Minibinder designs against a phage head-tail adapter protein

A tryptophan on a beta strand is the most distinctive residue of this site on the target, a phage head-tail adapter protein. Around it lie two arginines, a leucine and a stretch of strand rich in small residues. The binder is an 84-residue helical miniprotein. All structures and outcomes here are computed predictions, and none comes from an experiment.

Target sequence: MRLLAGLFEGVESETPYGGRAVSWNALGSVWLKPGPRHRREKSEPGGARTSETMAAEARADPRLTEDRVLRFGGADWRIRSAETVGGIAILTLERTT

Starting binder sequence: MESDDTSDIVEELEESFARMVFKLRSKAKSKKAQKALDKFEQKMDKLIEKVERNPPSGSGARPRVARILKEAEDKIEEAFKRIQ

The two are predicted to dock like this:
């Protein structure tokens, strides 16, 4: 079963105070086949945090690059890695929301 | 098994449906319109699965794909006119 995800890229701009601001541009939609999910807890200053990663596959697509975001299932997933093998993009996704 | 032709057909369906949804999602202003688009996506996934299981073959394959795309586009655009 495949899901249709929205694909977004971050666009950085410089603030008047010398910092960086990021806005998100929609690039299009991408069909995904979700794979195994993995949830773990990380200990960090300020307390424990839960992280969630997911493997996914898509048809090879040059727009699928690291740090771009796929939105599906009511959550945002950052592309942590993308590798193309035989016309298939093999993705590792990290939940950000 | 006609794997090359089947893969091309599935790719065309995937790309065409993704473009339709992307175009219409930018226009979906109401929660009702968003829900209609979600249902359309689910129907398109099932349609692609059916094509994968029973691919059209021979000289009728491309006309069938063209009809599938046209009918899907007409239906979702008509539904969107009513909902906004």

On the binder's first helix, Glu14 lies against target Trp31, hydrogen-bonds to its backbone and forms salt bridges with target Arg2 and Arg59. Binder Glu11 touches Arg59, while Ala18, Val21 and Phe22 meet target Ser29, Leu4 and the strand at Ala26 and Gly28, respectively. On the second helix, Glu41 touches target Leu4, Met44 and Ile48 lean on Trp31, and Asp45 and Glu52 pair with Arg2. Each mutant carries changes to the binder and is compared with the current lead, initially this starting design.

With E14G/K46R, predicted binding is greatly reduced, and no reliable pose emerges. Binder Lys46 has no steady contact to lose, whereas glycine at 14 removes the carboxylate linking the target's arginines and also tends to weaken a helix. E14G is the likelier cause, though it is not tested alone.

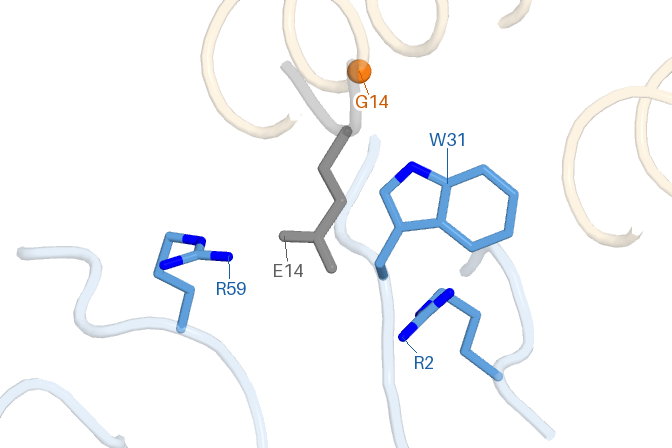
E14G overlaid on the earlier pose near Arg2, Trp31 and Arg59, with the old side chain gray, the new one orange and target residues blue. Here and below, any dashes link polar atoms that lie close in one sampled model; the text goes by what most predictions agree on, which may be fewer bonds.

F17Y/E49K also reduces predicted binding sharply, leaving the binder's placement uncertain. Binder Phe17 only grazes target Trp31, and Glu49 only brushes Met1 and Arg2, so the old contacts explain little. A lysine near Arg2 may be repelled, or the new hydroxyl may fit poorly.

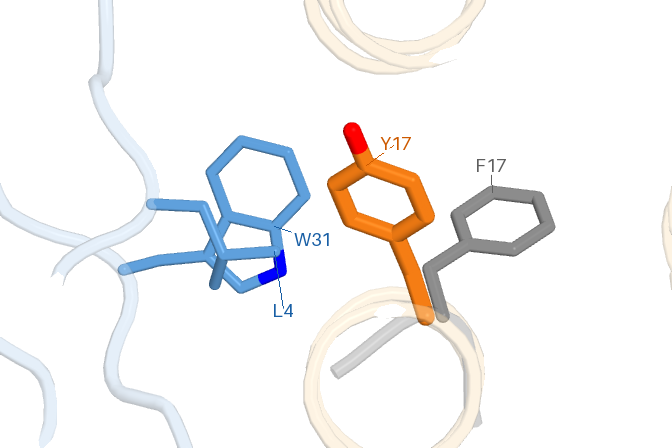
F17Y overlaid on the earlier pose, with target Leu4 and Trp31.

For F17D/I48L, predicted binding is far below that of the current lead, again without a dependable pose. Aspartate puts a charge where a hydrophobic ring bordered target Trp31, and leucine reshapes the side chain resting on Arg2 and Trp31. Either could disturb the cover around the tryptophan.

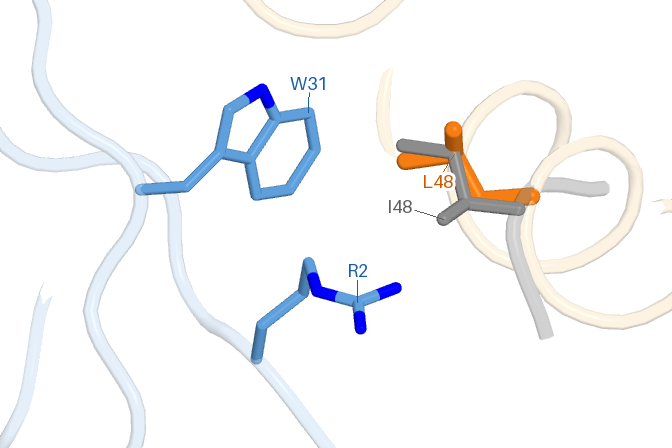
I48L overlaid on the earlier pose, with target Arg2 and Trp31.

E11D/D45A improves predicted binding and becomes the current lead. The shorter Asp11 adds a salt bridge to its contact with target Arg59, and binder Glu15 now pairs with that arginine too. Ala45 gives up the aspartate's salt bridge and backbone hydrogen bond with Arg2 but stays against Trp31. The gain may come from better charge pairing at Arg59, from a small helix-favoring residue beside the ring, or both.

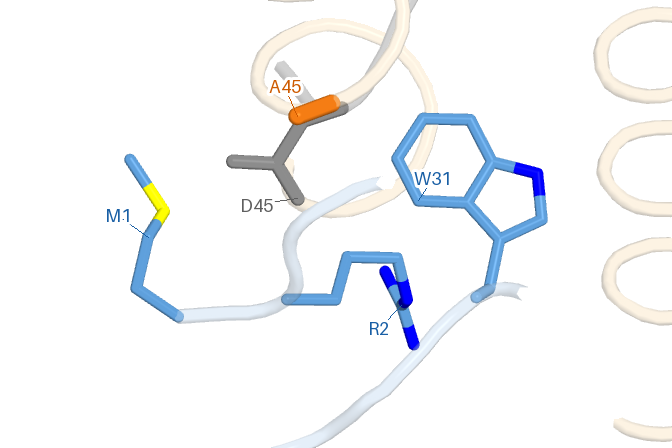
D45A with target Met1, Arg2 and Trp31.

Predicted binding is heavily reduced by E14K/E49S, and the model cannot settle on a complex. Lysine puts a positive charge where binder Glu14 joined target Arg2 and Arg59, so repulsion is a plausible reason. Serine also shortens the side chain that touches target Met1 in the current lead.

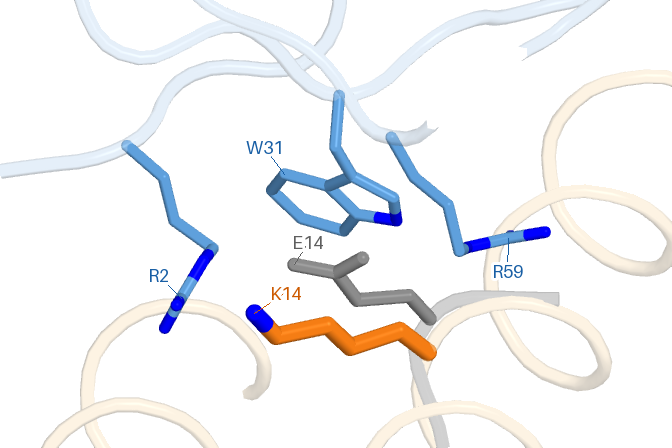
E14K overlaid on the earlier pose, with target Arg2, Trp31 and Arg59.

E14D/V21I leaves predicted binding much reduced as well, with no trustworthy pose. Aspartate keeps the charge but is a methylene shorter, perhaps too short to reach both arginines and the Trp31 backbone. Isoleucine could instead crowd target Leu4, where Val21 sits, so the need for glutamate's length remains an inference.

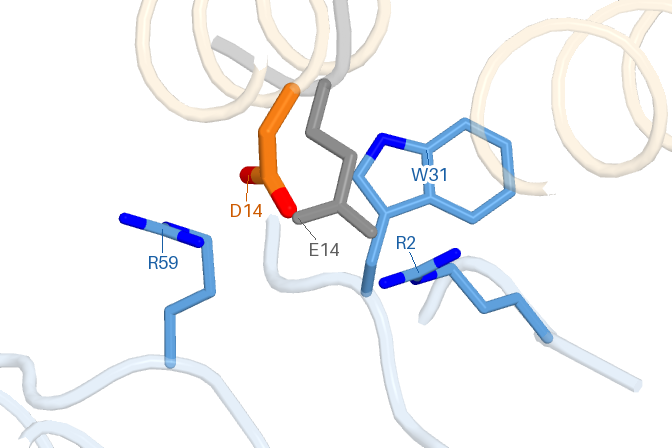
E14D with target Arg2, Trp31 and Arg59.

In E41N/E49P, predicted binding is strongly reduced and the docking is unresolved. Binder Glu41 had rested on target Leu4 and Glu49 on Met1. Proline lacks the amide hydrogen a helix needs, so distortion of the second helix is a reasonable suspect, although asparagine is also a poor helix former.

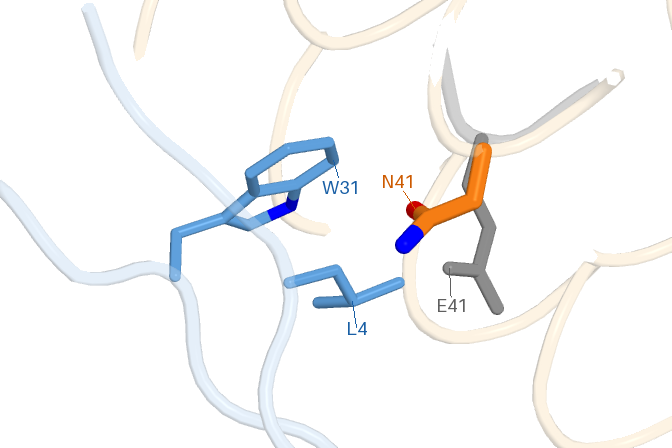
E41N overlaid on the earlier pose, with target Leu4 and Trp31.

F22L/E49T leaves predicted binding essentially unchanged, and the current lead stays. Leu22 loses the phenylalanine's contact with target Ala26, Leu27 and Gly28 and merely skims Ser29, while Thr49 trades Met1 for a hydrogen bond to Arg2. At target Arg59, binder Glu15 lets go, but Ser7 hydrogen-bonds and Val10 makes contact. The losses and gains appear to cancel.

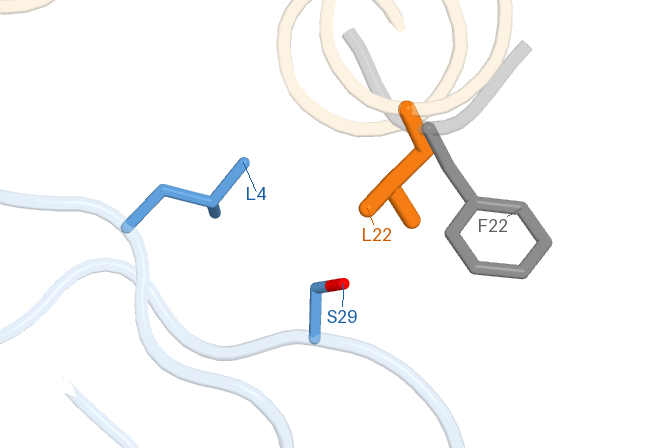
F22L with target Leu4 and Ser29, the old binder overlaid on the new pose.

With E15Y/A45Y, predicted binding is drastically reduced and no clear pose remains. Tyrosine at 15 cannot form the glutamate's salt bridge to target Arg59, and tyrosine at 45 brings a large ring to the spot where alanine lies against Trp31.

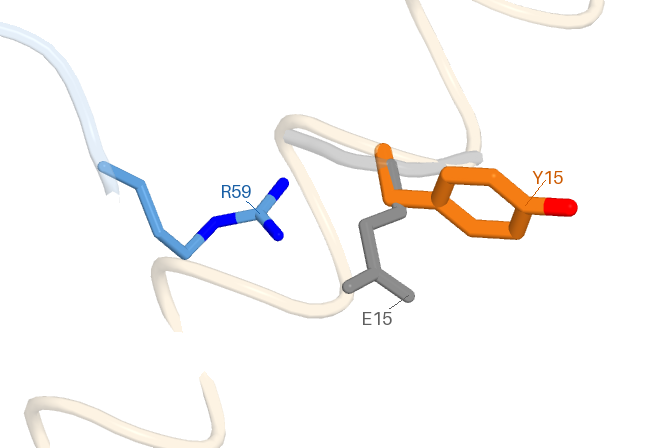
E15Y overlaid on the earlier pose, with target Arg59.

V10Q/E15Y reduces predicted binding, though less severely. Gln10 reaches target Arg59, where valine had only brushed Arg2, but Tyr15 makes no lasting contact. Binder Phe22 slips off Gly28 and Ala45 off Trp31, and new contacts from Glu14 and Glu41 do not seem to compensate. Since a pose survives here with Tyr15, crowding by Tyr45 may have deepened the previous mutant's loss.

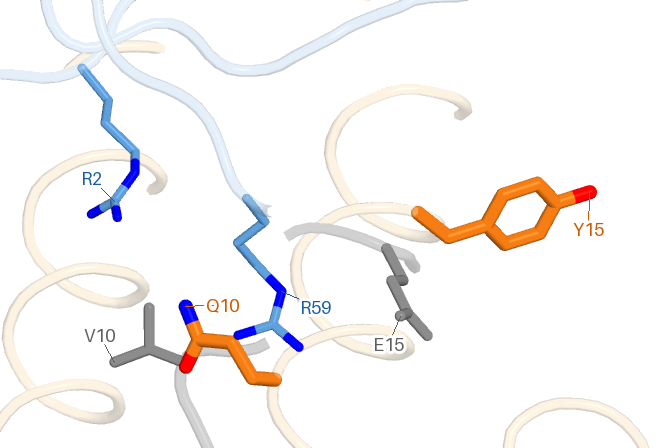
V10Q and E15Y with target Arg2 and Arg59.

Predicted binding is greatly reduced for E41Y/E52W, which has no convincing pose. Tryptophan removes the salt bridges that binder Glu52 makes with target Arg2 and Lys33 in the current lead, and tyrosine adds bulk against Leu4. Lost charge pairing and crowding are both plausible.

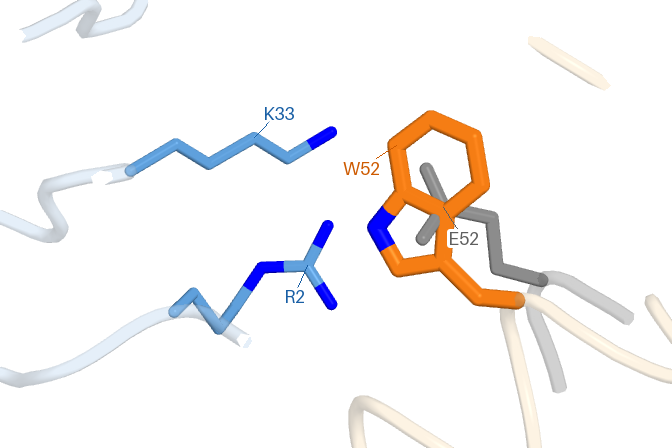
E52W overlaid on the earlier pose, with target Arg2 and Lys33.

F17M/F22W gives reduced predicted binding. Met17 grazes target Trp31 much as phenylalanine did, while Trp22 leaves Ala26 through Gly28 for Gly6, Phe8 and Ser29. Binder Ala18 and Glu41 gain hydrogen bonds, but Glu15 loses Arg59. The larger ring may shift the first helix into a less favorable position.

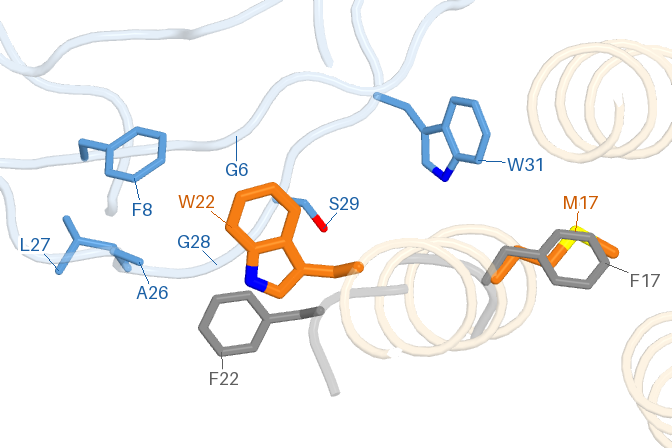
F17M and F22W with target Gly6, Phe8 and the strand from Ala26 to Trp31.

Under E15L/E49V, predicted binding is steeply reduced and the pose is undetermined. Binder Glu15 had paired with target Arg59 and Glu49 had touched Met1. Each contact was given up in F22L/E49T without a net penalty, so the problem may be two hydrophobic replacements that offer the nearby arginines no polar partner.

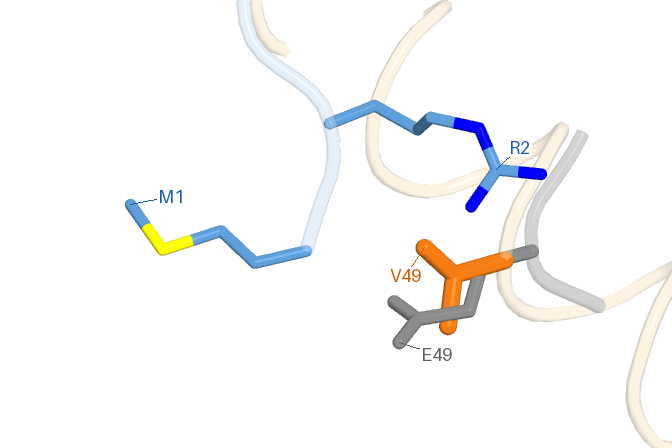
E49V with target Met1 and Arg2.

A18E/I48F greatly improves predicted binding and takes over as the current lead. Where alanine touched only target Ser29, Glu18 extends along Ser29, Val30 and Trp31, hydrogen-bonds to the Trp31 backbone and forms a salt bridge with Arg59. Phe48 keeps the isoleucine's contacts with Arg2 and Trp31, now with an aromatic face suited to both guanidinium and indole. Binder Phe17 also settles onto Leu4 and Trp31. The tryptophan appears better enclosed, but the two changes share the credit.

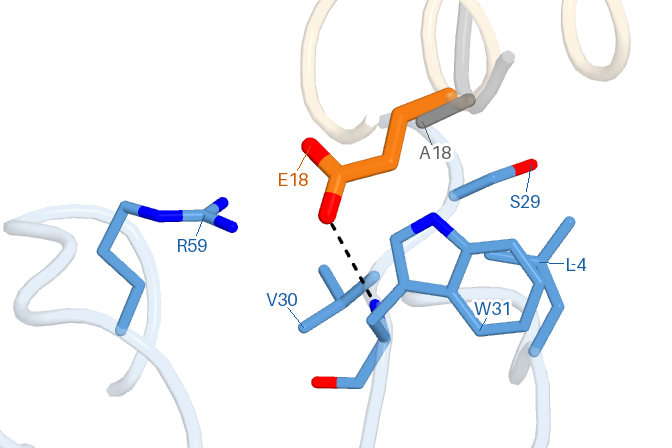
A18E with target Leu4, Ser29, Val30, Trp31 and Arg59.

F22L/E52L reduces predicted binding by a wide margin, and the binder finds no definite placement. Leucines replace both the ring on target Ala26 through Gly28 and the carboxylate paired with Arg2. Leu22 was tolerated earlier, which casts suspicion on E52L, although that was in a different background and alongside Thr49.

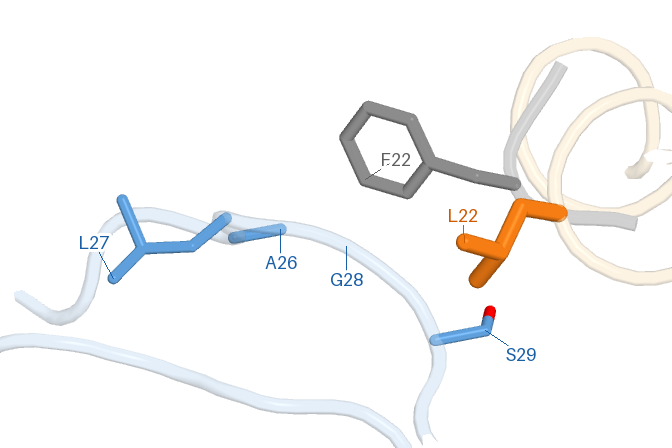
F22L overlaid on the earlier pose, with target Ala26 through Ser29.

For D11T/F48V, predicted binding is much reduced. Thr11 still touches target Arg59 but cannot form a salt bridge, and Val48 keeps Arg2 while losing Trp31. Binder Glu15, Phe17 and Ala45 also lose packing against Arg59, Leu4 and Arg2, respectively. This is consistent with a need for a large side chain at 48, though the lost charge may contribute.

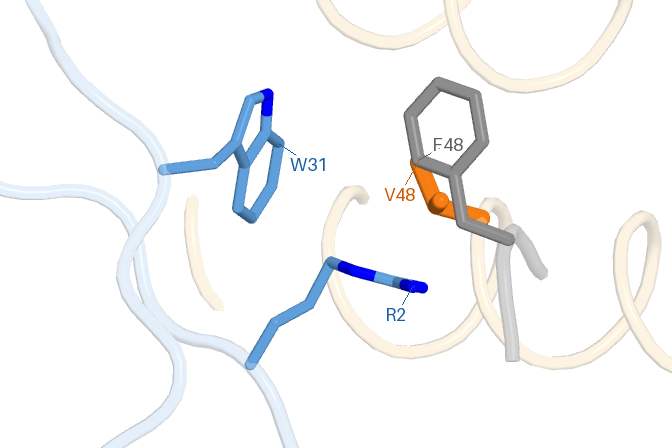
F48V with target Arg2 and Trp31.

Predicted binding is improved by V10I/E41A, which becomes the current lead. Neither valine nor isoleucine at 10 holds a steady target contact, and Ala41 touches target Leu4 as glutamate did, so the contacts do not explain the gain. Alanine may steady the helix or spare a charge from lying beside the leucine.

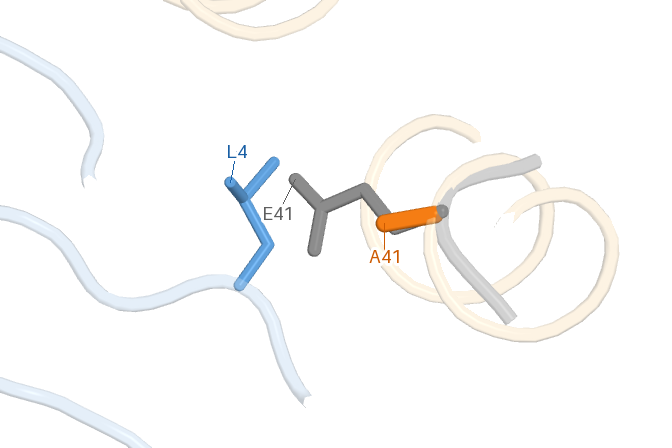
E41A with target Leu4.

This mutant is the best design overall, carrying V10I/E11D/A18E/E41A/D45A/I48F. Its predicted binding is greatly improved over the start, and its interface is modelled with confidence.

Final binder sequence: MESDDTSDIIDELEESFERMVFKLRSKAKSKKAQKALDKFAQKMAKLFEKVERNPPSGSGARPRVARILKEAEDKIEEAFKRIQ

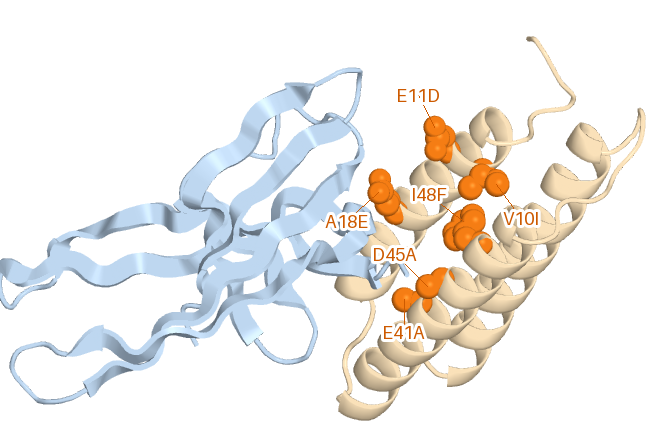
The final complex, with the target pale blue, the binder pale orange and side chains that differ from the start as orange spheres.

The predictions favor a binder that encloses target Trp31 and supplies acids to the arginines on either side. Glutamates at binder positions 14 and 18 do both, lying against the tryptophan, hydrogen-bonding to its backbone and pairing with Arg59, with Glu14 also reaching Arg2. Glu15 adds a partner for Arg59 and Glu52 one for Arg2. Asp11 belongs to an improved mutant but is not a steady contact in the final model.

For the nonpolar contacts, the predictions favor phenylalanine at binder positions 17 and 48 around Trp31, a small alanine at 45, and Val21 and Ala41 against target Leu4. Phe22 covers the strand from Ala26 to Gly28, while Lys46 and Glu49 meet Met1 at the edge.

They argue against shortening or reversing the charge of Glu14, hydrophobic replacements at 15 or 52, tyrosine at 41 or 45, tryptophan at 22, a small residue at 48 and proline within a helix. Every mutant carries two changes, so each preference for a single position remains an inference.